Substitutions in an antibody Fv against a gammaproteobacterial ankyrin

Target ankyrin sequence: MSIKNLPADYLLAAQQGDIDKVKTCLALGVDINTCDRQGKTAITLASLYQQYACVQALIDAGADINKQDHTCLNPFLISCLNDDLTLLRIILPAKPDLNCVTRFWRCRPDACL

Starting Fv, numbered sequentially along each chain: VH: EVQLVQSGAEVKKPGSSVKVSCKASGGSFRGHPMNWVRQAPGQGLEWMGGILVRFGSENYAQKFQGRVTITADESTSTAYMELSSLRSEDTAVYFCARSNYELGDALDIWGQGTMVTVSS VL: QSVLTQPPSASGTPGLRVTISCSGSSSNIGRNFVNWYQHLPGTAPKLLIHSNDLRPSGVPDRFSGSKSGTSASLAISGLQSEDEADYYCAADDSSRGETVFGGGTKLTVL

Co-folded model of the target and the binder:
Amino acid sequence: MSIKNLPADYLLAAQQGDIDKVKTCLALGVDINTCDRQGKTAITLASLYQQYACVQALIDAGADINKQDHTCLNPFLISCLNDDLTLLRIILPAKPDLNCVTRFWRCRPDACL
Amino acid sequence: EVQLVQSGAEVKKPGSSVKVSCKASGGSFRGHPMNWVRQAPGQGLEWMGGILVRFGSENYAQKFQGRVTITADESTSTAYMELSSLRSEDTAVYFCARSNYELGDALDIWGQGTMVTVSS
Amino acid sequence: QSVLTQPPSASGTPGLRVTISCSGSSSNIGRNFVNWYQHLPGTAPKLLIHSNDLRPSGVPDRFSGSKSGTSASLAISGLQSEDEADYYCAADDSSRGETVFGGGTKLTVL
């Protein structure tokens, strides 16, 4: 079984909100926390592109919501900086690490709550 | 569409303080860090510090720690930089600039600059 | 002395290519994005390249950036007289907790 393009297909599917393709890629064994050249995971891409159903599906599948990209973004920080209450409501039940913001303006996450 | 407009030029005596303002329009103020960068005559750009209002967070270059204070007023979308204990080498153009986390933390929008002259 | 090292000057002939180097360390260029700014005297600096090699909207494709290890490079092809300006590289420095700039390169077009 060839999985040569599996990580790229998975990340693109998350960005586009194609939940069926995301689930297919996961079933085929893609690393749920694989990232692109900017360090963005599937859940971070879905968060940036406001693919809320895909964000929820990735949380349910056990994605690492805390992993930071190369500008220190993760779904929690994206929700705070964009004032995205819909995203925040989706990720808060997964208990994000509120202390993960050190390089991103060395801030305290409690300012978002 | 986003614009940063700074206060006018100032002439100061050594030992005094200066406070430069930077008013933002046409975009989100509190979600993007506002930075201060200066350029002394014949010198390069030098980052001084900044503020991210959303997180209530300030960050200062070590060189300016203790002399610089950066604040913001959300009701007017205005950032301020105050530099105290001025010396002649603080003569410079002072810029405010917004960083953009979607653009690699780059300074994507700049104010027009404020000339501060420190002379006796 | 600036934390990032650039040549203080560069020159090029119209229509040809020029490069400007930027040298840093593992605490800045080695782990963080490099951004480039064009500064025409009497104006505000302008973002030219972000995230090592990406152009913001409105920047011509004759400007390009690259990064290798702890060094970065700005290249300008099809050099034009309006490209005469000062050019600065910048990056976050993780050990200092600051944004750091290069010393700047004055580009002359002859």

All structures and outcomes here are computed predictions, untested by experiment.

1. The first variant combined VH L52I, VH S57W and VL N32D. VH L52 had packed against target L81 and W105, VH S57 had grazed target W105 and R106, and VL N32 had hydrogen-bonded to target R103. The predicted effect on binding was strongly unfavorable, and the starting design was kept. No reliable binding pose emerged, so reshaping CDR-H2 and altering the partner of target R103 both remained possible causes.

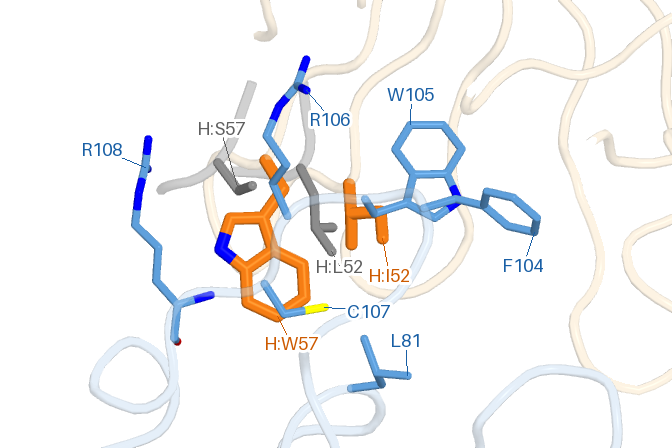
VH S57W and L52I near target L81, W105 and R106, with old side chains gray, new ones orange and target residues blue. Each close-up shows one of several predicted models, with close polar atoms joined by dashes; the description keeps to bonds found in a majority of the models.

2. VH L52M came with VH S99G and VL D92Y. The leucine had rested on target L81 and W105, VH S99 had lacked a steady contact, and VL D92 had formed a salt bridge with target R103. This variant was predicted to be a far inferior binder and was dropped. Its placement was uncertain. Tyrosine cannot supply aspartate's negative charge, which may have contributed.

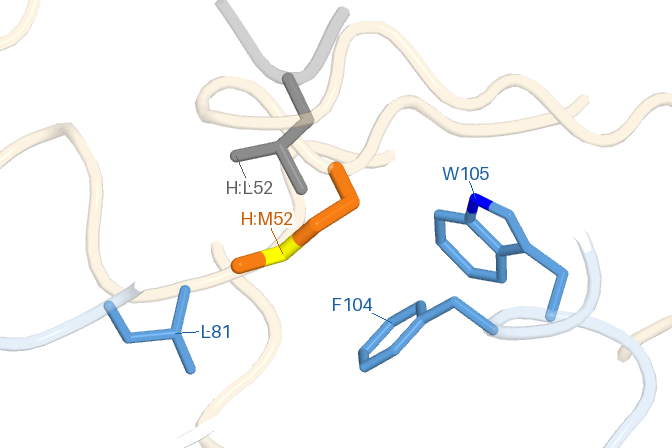
VH L52M beside target L81, F104 and W105.

3. VH L52N and VH S99T replaced the same contacting leucine and noncontacting serine. The modelled interface became much weaker, and the starting design stood. The complex could not be placed with confidence. A polar amide plausibly suited target L81 and W105 poorly, although the threonine could also have mattered.

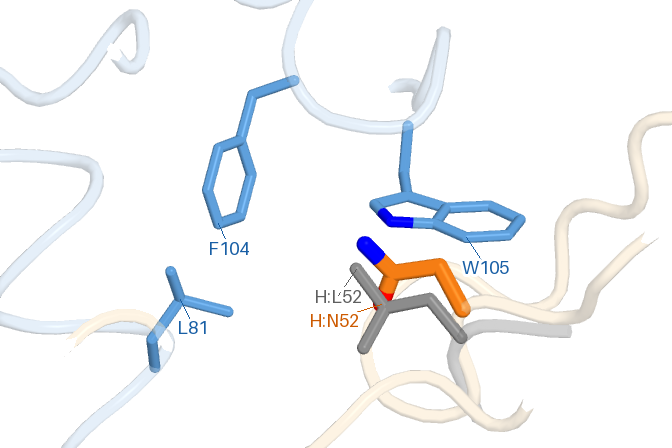
VH L52N overlaid on the earlier design's pose, with target L81, F104 and W105.

4. VH E102R changed a CDR-H3 residue with no steady contact, and VL G97E a CDR-L3 glycine that had brushed target R106. The pair was predicted to be roughly binding-neutral and was not kept. VH R102 reached target L48 and VL E97 lay against target F104, but these added contacts brought no evident benefit.

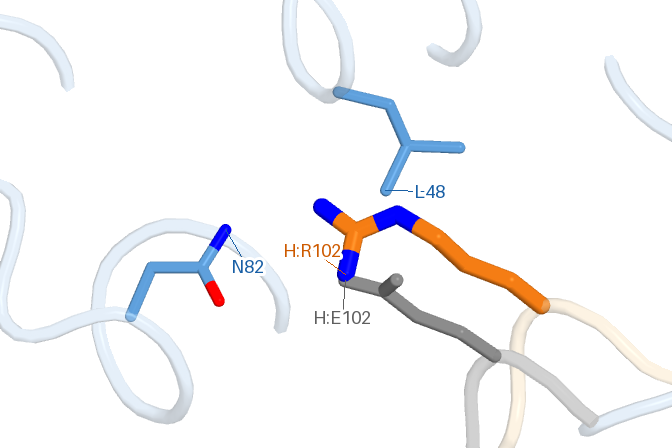
VH E102R with target L48 and N82.

5. VH L52W enlarged the residue against target L81 and W105, while VL G97E replaced the glycine near target R106. In prediction, this variant badly underperformed the starting design and was discarded. No dependable pose was found. Since VL G97E had been tolerated in variant 4, crowding by the tryptophan seemed the likelier cause.

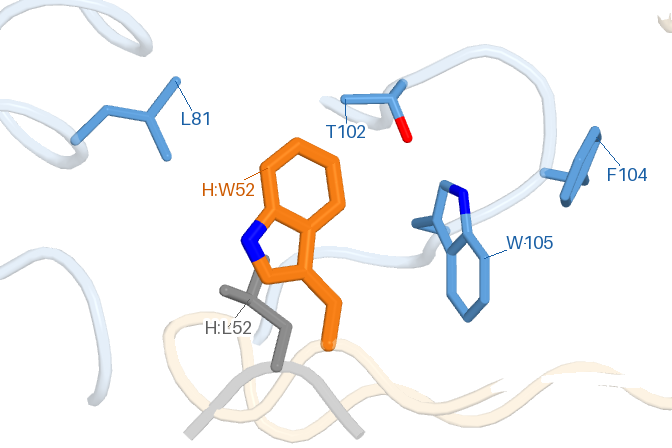
VH L52W among target L81, T102, F104 and W105.

6. VH S99R was paired with VL G97E. The serine had made no steady contact, and the glycine had only skimmed target R106. The predicted effect on binding was favorable, making this the best design so far. VH R99 packed against target F104 and W105, VL E97 met target F104, and the backbone of VH F55 and G56 gained hydrogen bonds to target R108. Arginine can lie flat on aromatic rings, which may have outweighed its closeness to the positive target R103, though neither substitution was tested alone.

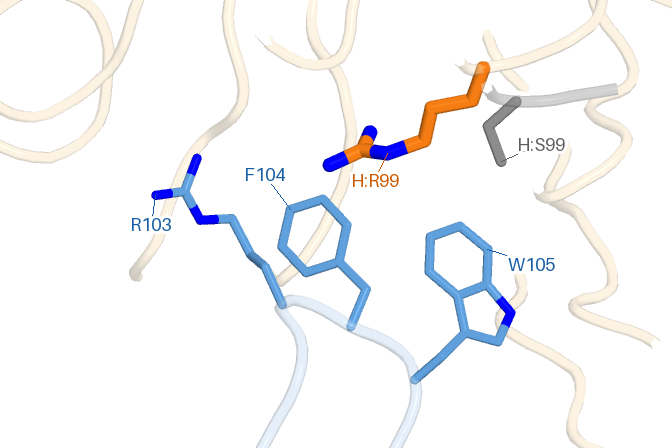
VH S99R beside target R103, F104 and W105.

7. VH F55P and VH G104F followed. VH F55 had packed against target L81, T102, R106 and C107, with a backbone hydrogen bond to target R108; VH G104 had grazed target T71. The variant was predicted to be a far poorer binder than variant 6 and was rejected. Its pose was unresolved. Proline removes the aromatic ring and restricts the backbone, while phenylalanine needs room that glycine does not, so either could have disrupted the fit.

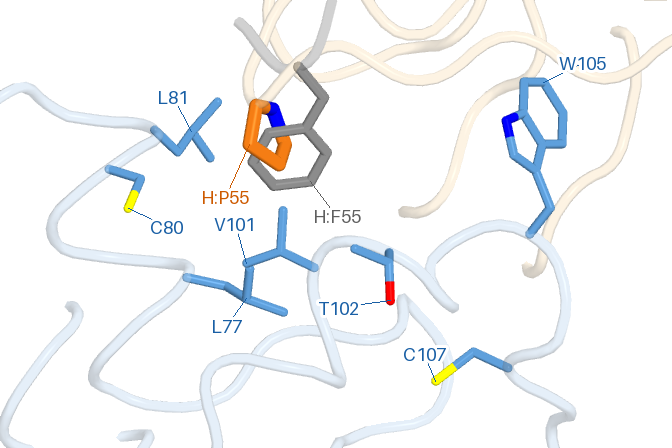
VH F55P with target L77, C80, L81, T102 and C107.

8. This variant carried VH E58T, E102R and L107M. In the best design so far, VH E58 had brushed target W105, VH E102 had leaned on target L48, and VH L107 had no steady contact. The modelled interface became neither clearly stronger nor weaker, so variant 6 stayed. VH R102 hydrogen-bonded to the backbone of target L48, but bonds from the CDR-H2 backbone to target W105 and R108 disappeared, perhaps cancelling the gain.

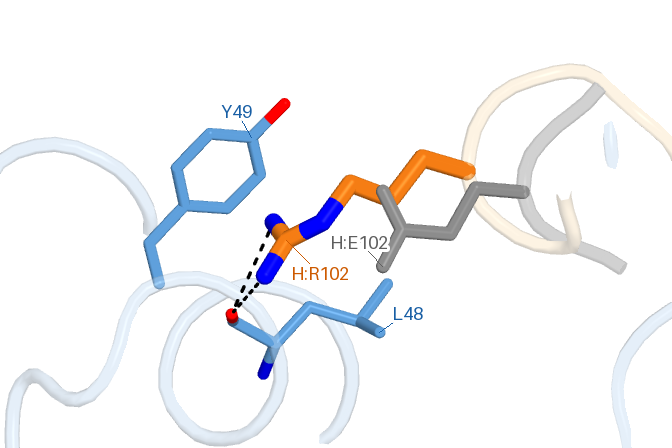
VH E102R near target L48 and Y49.

9. VH S57T and G104N were combined with VL F33K. The VH S57 backbone had bonded to target W105, VH G104 had skimmed target T71, and VL F33 had covered target Q38, H70 and T71. The set was a predicted loss for binding and was dropped. VH N104 hydrogen-bonded to target K40, and VL K33 to target H70 and the R37 backbone. These bonds apparently did not repay the loss of the aromatic ring and of CDR-H2 backbone bonds to target W105 and R108.

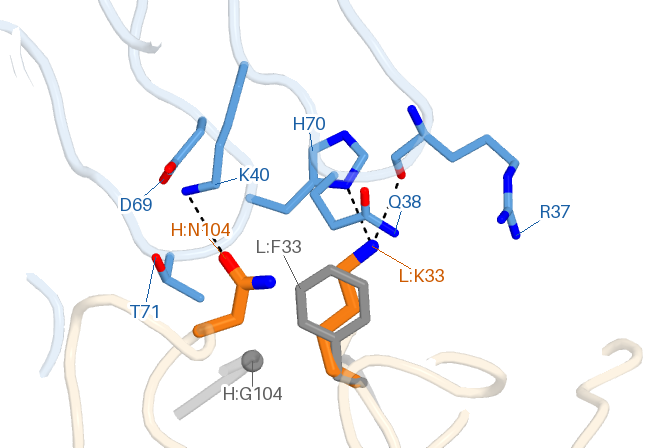
VL F33K and VH G104N with target R37, Q38, K40, H70 and T71.

10. VH I51P replaced a residue that had lightly touched target W105, and VL D53T one that had formed a salt bridge with target R37. The variant was predicted to fall far short of the best design so far and was set aside. It had no trustworthy pose. Proline may have distorted the start of CDR-H2, but its effect could not be separated from removal of the salt bridge.

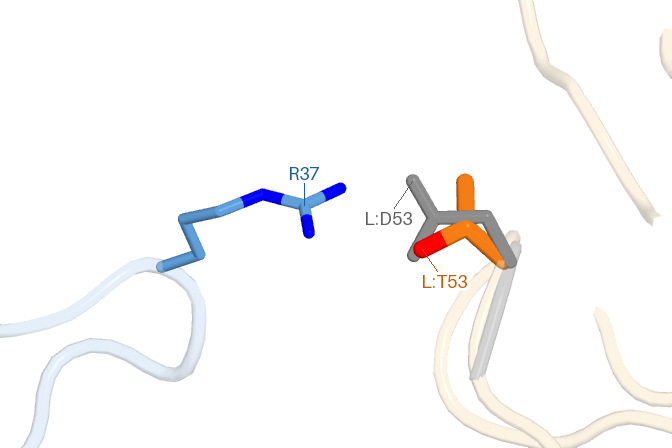
VL D53T overlaid on the earlier design's pose, with target R37.

11. VH L52V shortened the side chain against target L81 and W105, and VL D53W replaced the acidic partner of target R37. The binding prediction was strongly unfavorable, leaving variant 6 in place. No convincing complex emerged. Valine may have had too little reach, or tryptophan too much bulk.

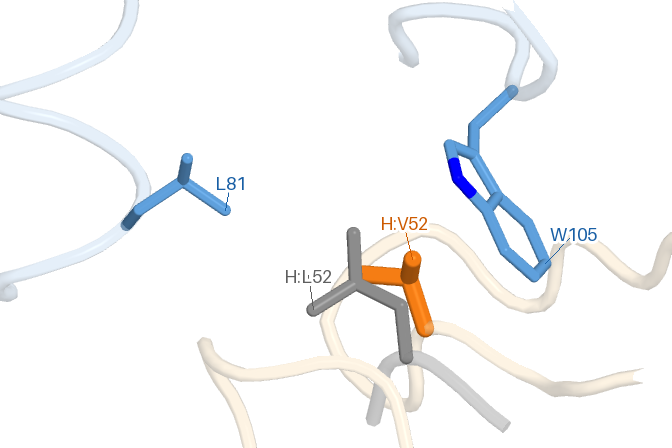
VH L52V beside target L81 and W105.

12. VH E102R and D108A were joined by VL D53S. VH E102 had rested on target L48, VH D108 had no steady contact, and VL D53 had paired with target R37. The variant was predicted to be a superior binder, and all three substitutions were carried forward. VH R102 packed against target Y49 and hydrogen-bonded to the target L48 backbone, while its own backbone bonded to target Q38. VL S53 held target R37 by a hydrogen bond, suggesting that the salt bridge was dispensable. VH E102R had also appeared in two neutral variants, so any benefit from it probably depended on its companions.

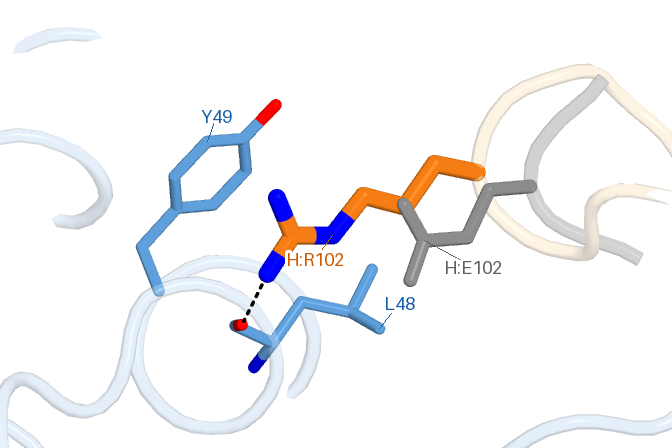
VH E102R alongside target L48 and Y49.

13. VL S53G and L54P altered neighbors in CDR-L2. The serine had hydrogen-bonded to target R37, and the leucine had packed against target R37 and Q38. The computed interface became much weaker, and variant 12 was retained. VL G53 made no steady contact, VL P54 only grazed target Q38, and VH R99 lost its packing against target W105. Losing the hold on the target R37–Q38 loop was a likely cause.

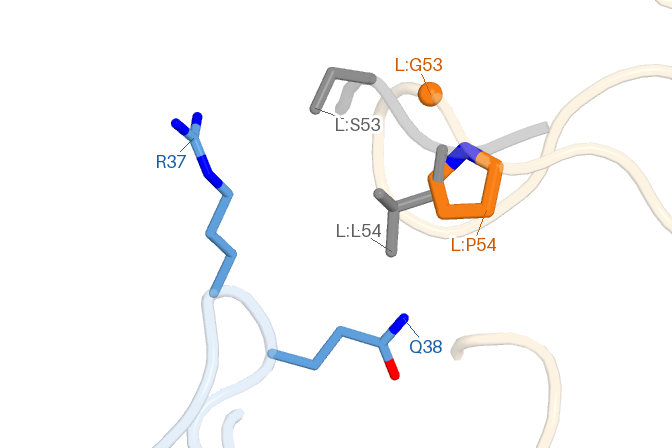
VL L54P and S53G with target R37 and Q38.

14. VH G56D and VL T99V changed residues that had only brushed target R108 and F104, respectively. The pair was a predicted gain for binding and was kept. Both new residues still made only glancing contact, and VH S57 lost a hydrogen bond to the target W105 backbone. Aspartate near an arginine and valine near an aromatic ring were chemically reasonable, but the contacts did not explain the gain.

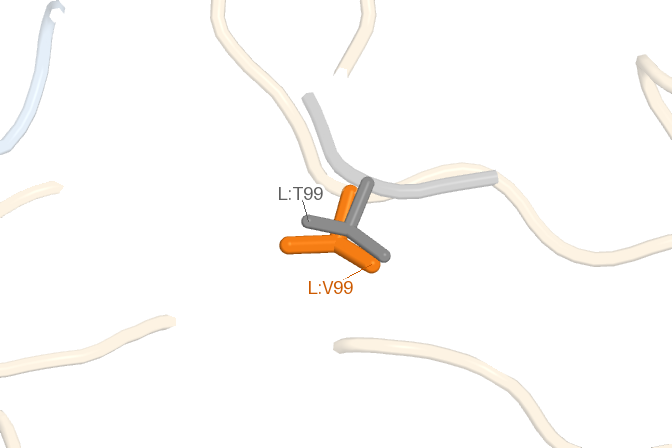
VL T99V, with no target residue close enough to be drawn.

Variant 14 was the overall best, predicted to bind far better than the starting design and with a confidently modelled interface. It carried VH G56D, S99R, E102R and D108A, and VL D53S, G97E and T99V.

Final Fv: VH: EVQLVQSGAEVKKPGSSVKVSCKASGGSFRGHPMNWVRQAPGQGLEWMGGILVRFDSENYAQKFQGRVTITADESTSTAYMELSSLRSEDTAVYFCARRNYRLGDALAIWGQGTMVTVSS VL: QSVLTQPPSASGTPGLRVTISCSGSSSNIGRNFVNWYQHLPGTAPKLLIHSNSLRPSGVPDRFSGSKSGTSASLAISGLQSEDEADYYCAADDSSREEVVFGGGTKLTVL

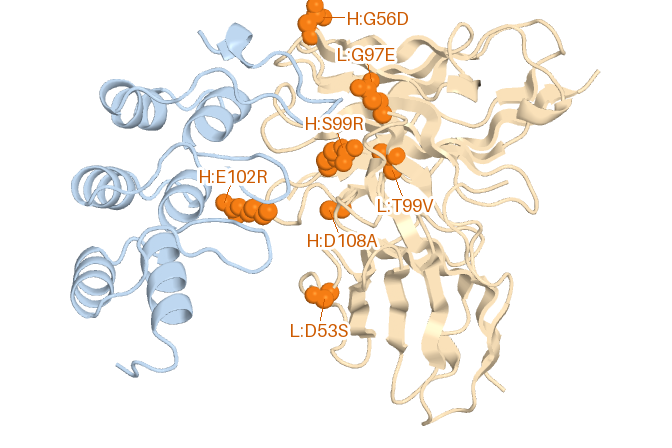
The final complex, with the target pale blue, the binder pale orange and side chains that differ from the start as orange spheres.

Against this target, the predictions favored hydrophobic and aromatic side chains around target L81, supplied by VH L52, F55 and Y101. They favored covering target F104 and W105, as VH P33, W47, N59 and R99 and VL E97 did. The best design kept complementary charges, with VH R54 at target D83 and VL D92 at target R103, and extended the long side chain of VH R102 to target L48 and Y49. Around target R37, Q38 and H70, the favored arrangement was a small hydrogen-bonding residue at VL 53, leucine at VL 54 and an aromatic ring at VL 33.

The predictions disfavored every variant that replaced VH L52 or put proline into CDR-H2 or CDR-L2, as well as those that gave up VL F33 or D92. Each of these changes came with others, so they are best treated as risks to avoid rather than isolated causes.